# Changing a minibinder against 4,5-dioxygenase

The target is a 4,5-dioxygenase from Pseudomonadota.

Target sequence: MTQVKGYHAHVYYDAATRPIAERLRDTIVAKFAVEPGAFSDEPRGPHPISQFNVIFETPEFQNIVPWLMLNREGLNVLVHPLTESNYDDHSKLALWLGTPVPLRLDRLSGKLPESLLPTAQRA

Starting binder: GFLLFVVIILLTFADKDSPIYKNLKRYYDMYVNRGDEDPEKKKIYEDTMEKLAKMLIEELEAKKKQ

This is the structural model for those sequences.
Amino acid sequence: MTQVKGYHAHVYYDAATRPIAERLRDTIVAKFAVEPGAFSDEPRGPHPISQFNVIFETPEFQNIVPWLMLNREGLNVLVHPLTESNYDDHSKLALWLGTPVPLRLDRLSGKLPESLLPTAQRA
Amino acid sequence: GFLLFVVIILLTFADKDSPIYKNLKRYYDMYVNRGDEDPEKKKIYEDTMEKLAKMLIEELEAKKKQ
Repeated sequence: MTQVKGYHAHVYYDAATRPIAERLRDTIVAKFAVEPGAFSDEPRGPHPISQFNVIFETPEFQNIVPWLMLNREGLNVLVHPLTESNYDDHSKLALWLGTPVPLRLDRLSGKLPESLLPTAQRA
Repeated sequence: GFLLFVVIILLTFADKDSPIYKNLKRYYDMYVNRGDEDPEKKKIYEDTMEKLAKMLIEELEAKKKQ
């Protein structure tokens, strides 16, 4: 059975919508139990455009995902689990809110780094 | 430092039912109970606590003016 160690949500933006992304991140950290990442204004890993992420554990999924459906203000969002396959997490296991961003999946190999897990889930 | 001192004051005296309070406490606990093995993550936690602390102060000020 595939073990899920948590989830990431990635919020994509551009220069014009970065202020929206900033307000979303501030609201998310105030409302939900997440570990926020930095804003990545340049492409990073599989992400070809600007984004920030939040890391959360399974119980928060039912709270944050419906909220994002209603409150993302048109920004595209990737939600994915954290499994032993980083590639699968961003492909067949991905959940998109809005229009999927064409990810650079060829940049994903090997297993999930420990730094990408919720702090409580690290060995 | 000064940030952790302010956070401790807020966690002692602010409204414990506030969602902002609960998240500030969670980040504080994660911060003090982890090694500082990743400078980038340490900075993210500090920045997050600072933002939550400011929001909590604003919440307290708004209640005082009610």

Every structure and binding effect here is computed, not measured.

## Design 1

The starting binder is the first working design. Its R26 lies against target A33 and V34, hydrogen-bonding to the latter's backbone; its E40 pairs with target R44; and its Y45 grazes target E35 and T119. Can I make R26I, E40V and Y45A without losing binding?

Prediction: No, binding likely drops sharply. No reliable pose emerges, perhaps because the new side chains cannot replace the hydrogen bond or salt bridge.

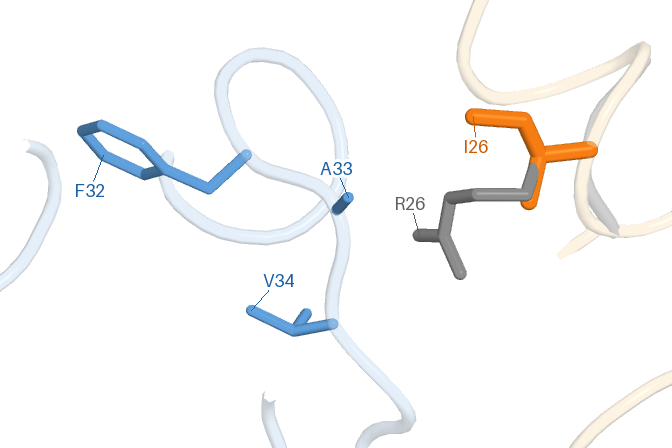
R26I is overlaid on the earlier pose, with the old side chain gray, the new one orange and target F32, A33 and V34 blue. Dashes in these pictures mark polar contacts in a single prediction; some don't hold up in repeat predictions, and the text doesn't count them.

## Design 2

Binder loop residue E37 has no lasting target contact, while I44 in helix 3 rests on target P36 and G37. Do E37L and I44V help or harm binding?

Prediction: They help, and this becomes the working design. Binder V44 adds target A38 to those contacts, and binder R34 settles against target T119. The smaller valine may fit this target loop better, though neither change is tested alone.

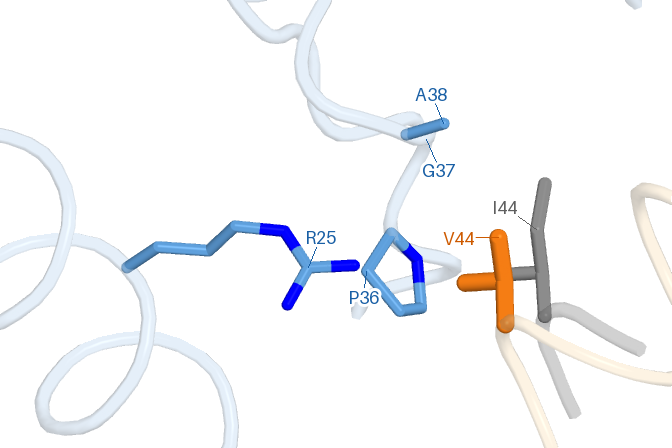
I44V is shown with target R25, P36, G37 and A38.

## Design 3

Binder R26 touches target A33 and the V34 backbone, binder E40 pairs with target R44, and binder L52 covers target V29 and A30. Is the R26N, E40D, L52D variant a stronger binder than the working design?

Prediction: No, far weaker, with no dependable pose. The shorter side chains may miss their partners, and D52 would put charge against a nonpolar patch.

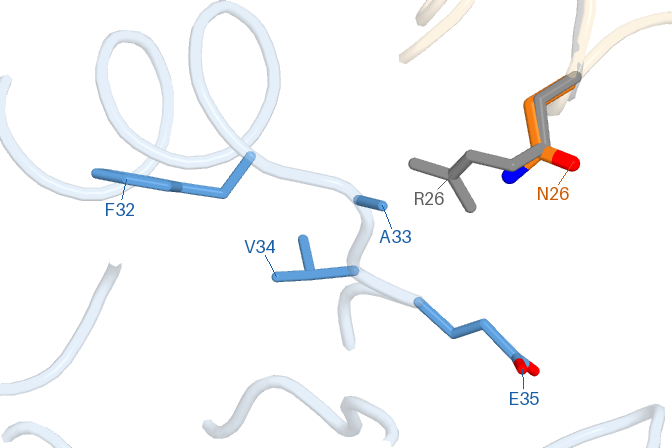
R26N is overlaid on the earlier pose beside target F32 through E35.

## Design 4

Binder R26 bonds to the target's V34 backbone, and binder K51 forms a salt bridge with target D26. Do R26E and K51R render the binder less effective?

Prediction: Yes, much less effective, and its placement becomes uncertain. K51R keeps its charge, so suspicion falls on R26E, which removes a hydrogen-bond donor and puts an acid near target E35.

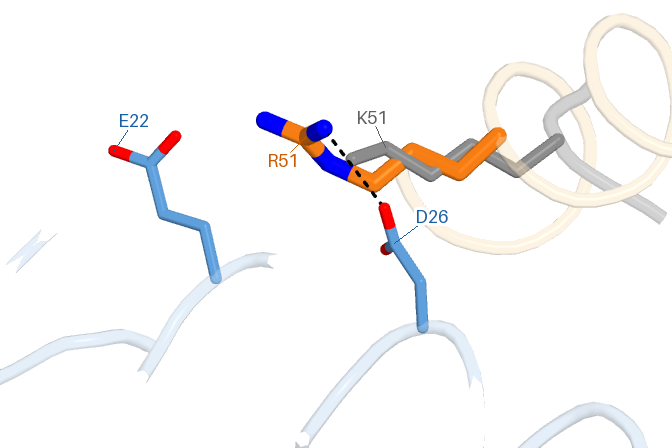
K51R is shown with target E22 and D26.

## Design 5

Binder Y27 bonds to the target's V34 backbone and leans on its P36. Binder R34 bonds to target T119 and, like binder K41, sits near the positive target R122. Can I make Y27R, R34L and K41E without losing binding?

Prediction: No, expect a large loss, with no settled pose. Losing the tyrosine's ring and hydroxyl may outweigh any relief of charge repulsion.

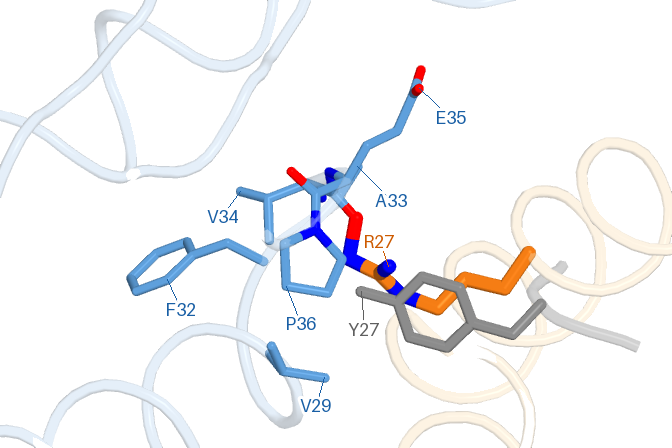
Y27R is shown with target V29 and F32 through P36.

## Design 6

Binder G1 makes no steady contact, while binder L52 sits on target V29 and A30. Do G1S and L52F help or harm binding?

Prediction: They harm it greatly, leaving no trustworthy pose. Phenylalanine may be too bulky for this spot against the target helix.

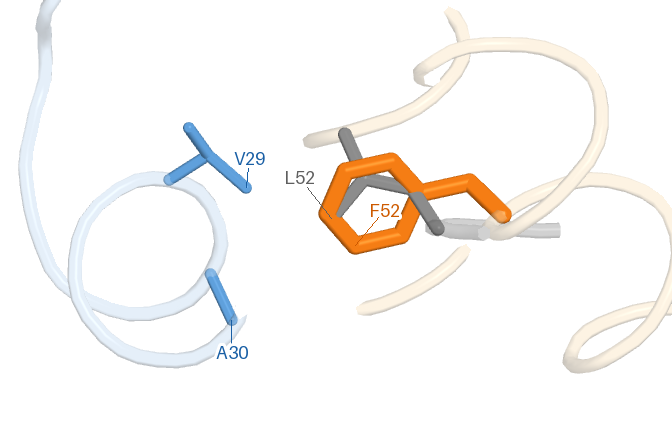
L52F is shown with target V29 and A30.

## Design 7

Neither L10 in binder helix 1 nor K65 in helix 3 consistently touches the target. Is the L10A, K65A variant a stronger binder than the working design?

Prediction: Yes, stronger, and both changes carry forward. Neither alanine engages the target, and binder R34 and M55 lose their packing against target T119 and A30, respectively. The contacts do not explain the gain.

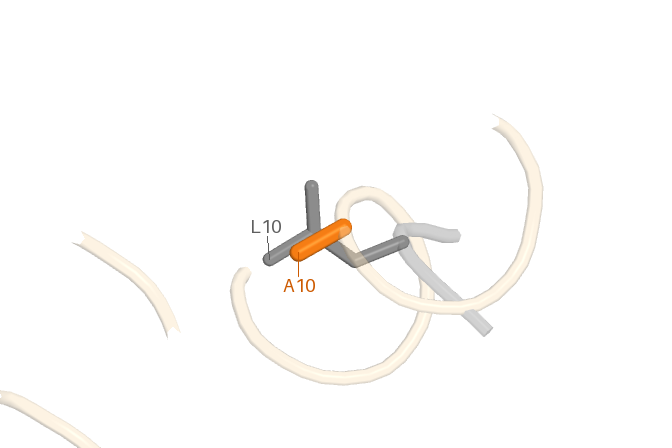
L10A is shown with no target residue close enough to draw.

## Design 8

M30 in binder helix 2 lies against target E35, and binder loop residue R34 is near target R122. Do M30R and R34G render the binder less effective?

Prediction: Yes, less effective. Binder R30 meets target T119 with a hydrogen bond, while G34 holds no contact. Giving up methionine's packing may cost more than the new bond returns.

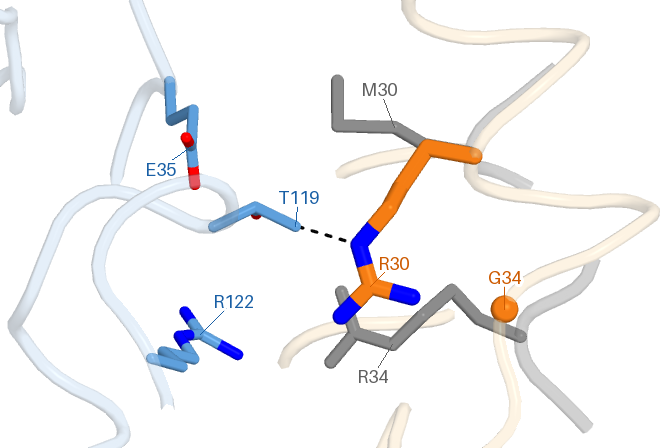
M30R and R34G are shown with target E35, T119 and R122.

## Design 9

Binder P19 grazes target A30 and K31, while binder M30 and M55 rest on target E35 and D26, respectively. Can I make P19Q, M30R and M55L without losing binding?

Prediction: No, binding likely drops. Binder Q19 fits against target K31, but R30 only brushes target T119, and L55 only brushes target A30. The lost methionine contacts are a plausible cause.

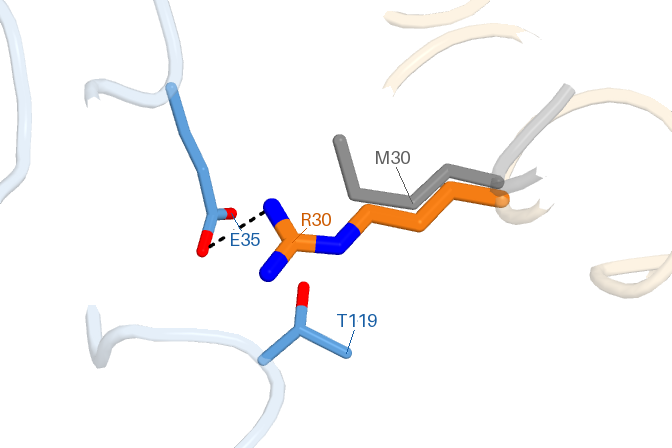
M30R is shown with target E35 and T119.

## Design 10

In binder helix 2, P19 skims target A30 and K31, and I20 skims A30. In helix 3, T48 touches target V29. Do P19Q, I20V and T48L help or harm binding?

Prediction: They help, and all three join the working design. Q19 lies along target K31, F32 and A33, V20 meets target A30, and L48 spans target V29 and P36. Binder K41 gains a bond to the target's P36 backbone, although binder N23 loses one to target A30. Broader packing probably helps, but no change is isolated.

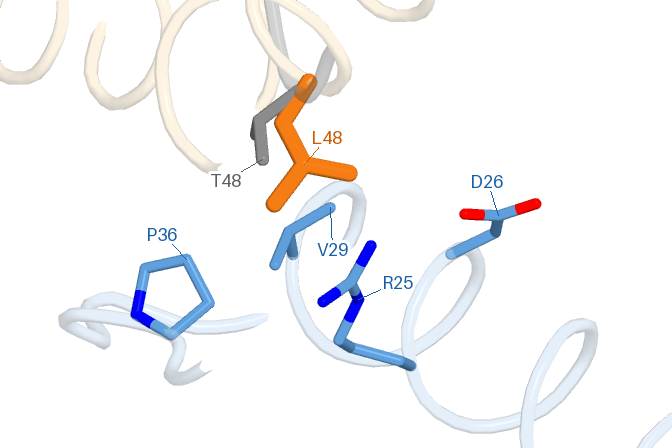
T48L is shown with target R25, D26, V29 and P36.

## Design 11

K41 in binder helix 3 hydrogen-bonds to the backbone of target P36. Is the K41Q variant a stronger binder than the working design?

Prediction: Yes, stronger, so it is kept. Glutamine makes the same bond, leaving the gain unexplained by contacts alone. A neutral donor may be easier to bury than a charged one.

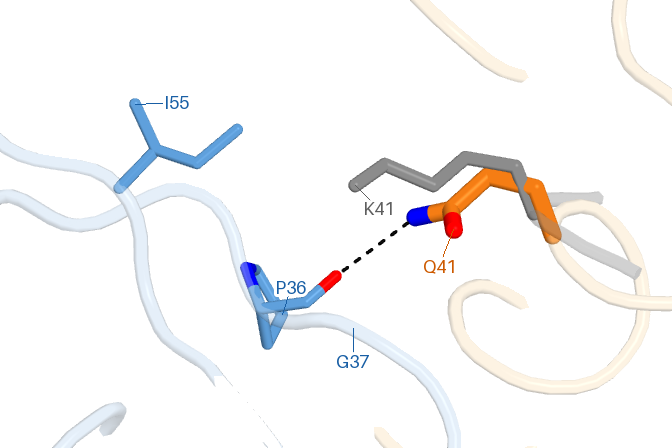
K41Q is shown with target P36, G37 and I55.

## Design 12

Binder T12 and I57 have no regular target contacts, and binder R34 remains near target R122. Do T12S, R34G and I57K render the binder less effective?

Prediction: No, more effective, and all three carry forward. None of the new residues holds a contact, and binder L52 leaves target A30. Removing repulsion between the arginines may help, which would point to M30R as the problem in design 8.

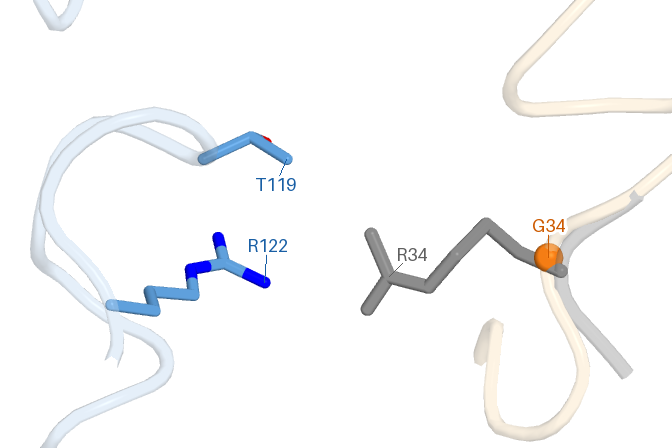
R34G is shown with target T119 and R122.

## Design 13

Binder Q19 lies along target K31, F32 and A33. Can I make Q19F without losing binding?

Prediction: No, binding likely falls steeply. F19 retains only target K31, and binder R26 trades a salt bridge with target E35 for contact with target A33. The rigid ring seems less able than glutamine to follow this surface.

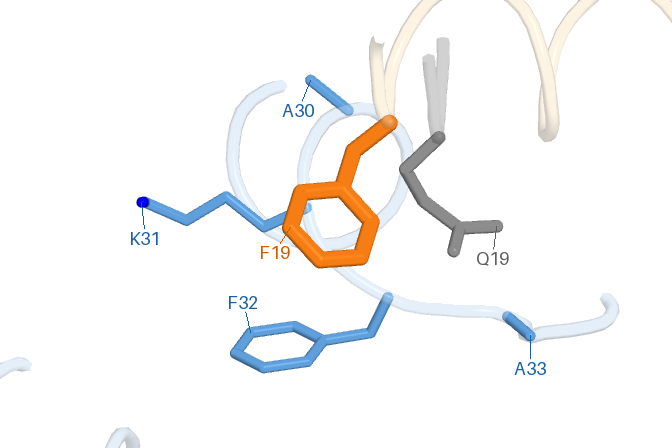
Q19F is shown with target A30 through A33.

## Design 14

Binder M30 now touches target E35 and T119, while binder P39 has no stable contact. Do M30R and P39E help or harm binding?

Prediction: They harm it greatly, despite new salt bridges. E39 finds no partner. R30 pairs with target E35 and bonds to target T119, but approaches target R122, and binder R26 loses its own bridge to E35. Competition and repulsion may contribute. Every design with M30R fares worse, though it never appears alone.

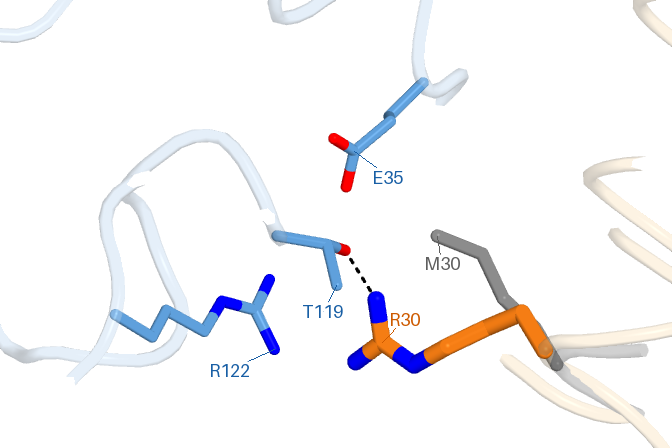
M30R is shown with target E35, T119 and R122.

## Design 15

Binder N23 hydrogen-bonds to the target backbone at V29 and F32. Binder Y27 does so at V34 and also touches target P36. Is the N23L, Y27F variant a stronger binder than the working design?

Prediction: No, far weaker. L23 meets target A30 and F27 meets target V29 and P36, but the hydrogen bonds vanish, and binder Q19 and V20 lose contacts. Those bonds probably hold helix 2 in position.

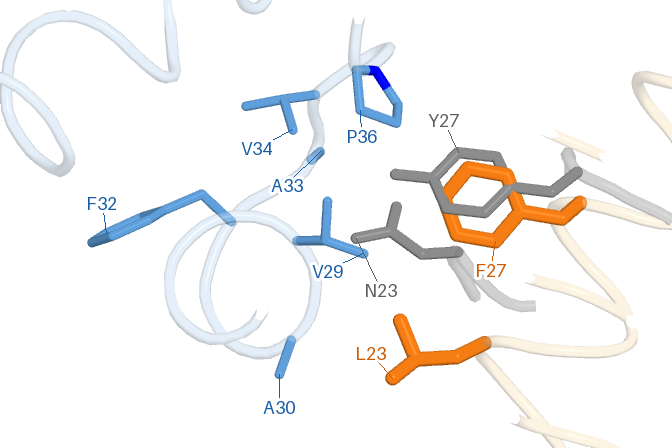
Y27F and N23L are shown with target V29, A30, F32, A33, V34 and P36.

## Design 16

Binder E40 touches target A38 and pairs with target R44, binder Y45 grazes target P36, and binder L48 covers target V29 and P36. Do E40M, Y45F and L48N render the binder less effective?

Prediction: Yes, much less effective, with no convincing pose. Removing a salt bridge while placing a polar amide on a hydrophobic patch is the likely reason.

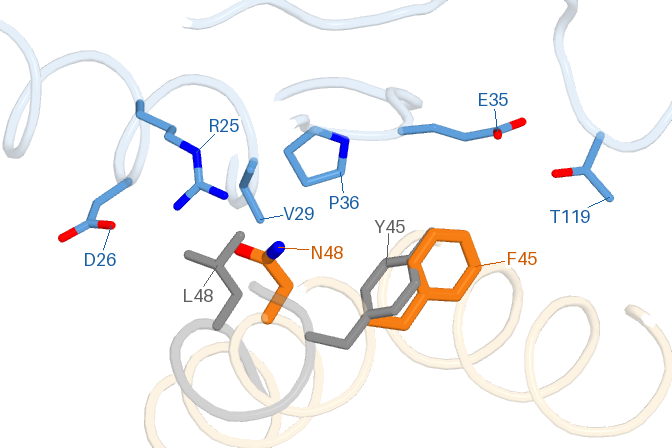
L48N and Y45F are shown with target R25, D26, V29, E35, P36 and T119.

## What the predictions favor

Design 12 is the best overall and is predicted to bind far better than the start. It carries L10A, T12S, P19Q, I20V, R34G, E37L, K41Q, I44V, T48L, I57K and K65A.

Final binder: GFLLFVVIIALSFADKDSQVYKNLKRYYDMYVNGGDLDPEQKKVYEDLMEKLAKMLKEELEAKKAQ

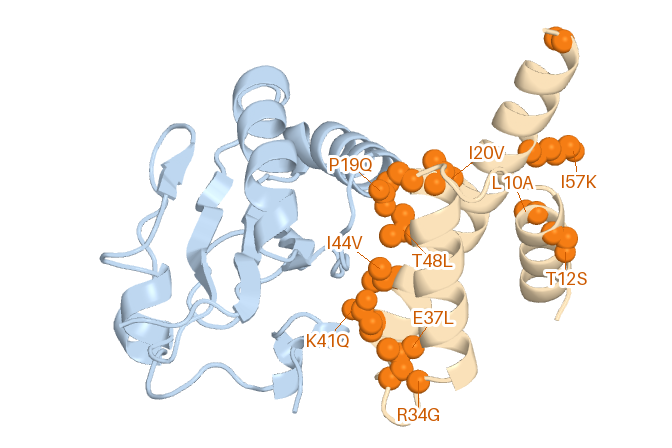
The final complex shows the target in pale blue and the binder in pale orange, with changed side chains as orange spheres.

On binder helix 2, the predictions favor side chains that hydrogen-bond to exposed target backbone: N23 to target V29 and F32, and Y27 to target V34. Flexible Q19, compact V20 and uncharged M30 pack around them.

On helix 3, they favor aliphatic V44, L48 and L52 over target V29 and the P36–A38 loop, with neutral Q41 bonding to the target's P36 backbone. Binder R26, E40 and K51 supply salt bridges to target E35, R44 and D26, respectively.

They disfavor phenylalanine at binder position 19. Less certainly, because these changes come in groups, they also disfavor arginine at 30, aspartate or phenylalanine at 52, asparagine at 48, and replacing binder N23, R26, Y27 or E40.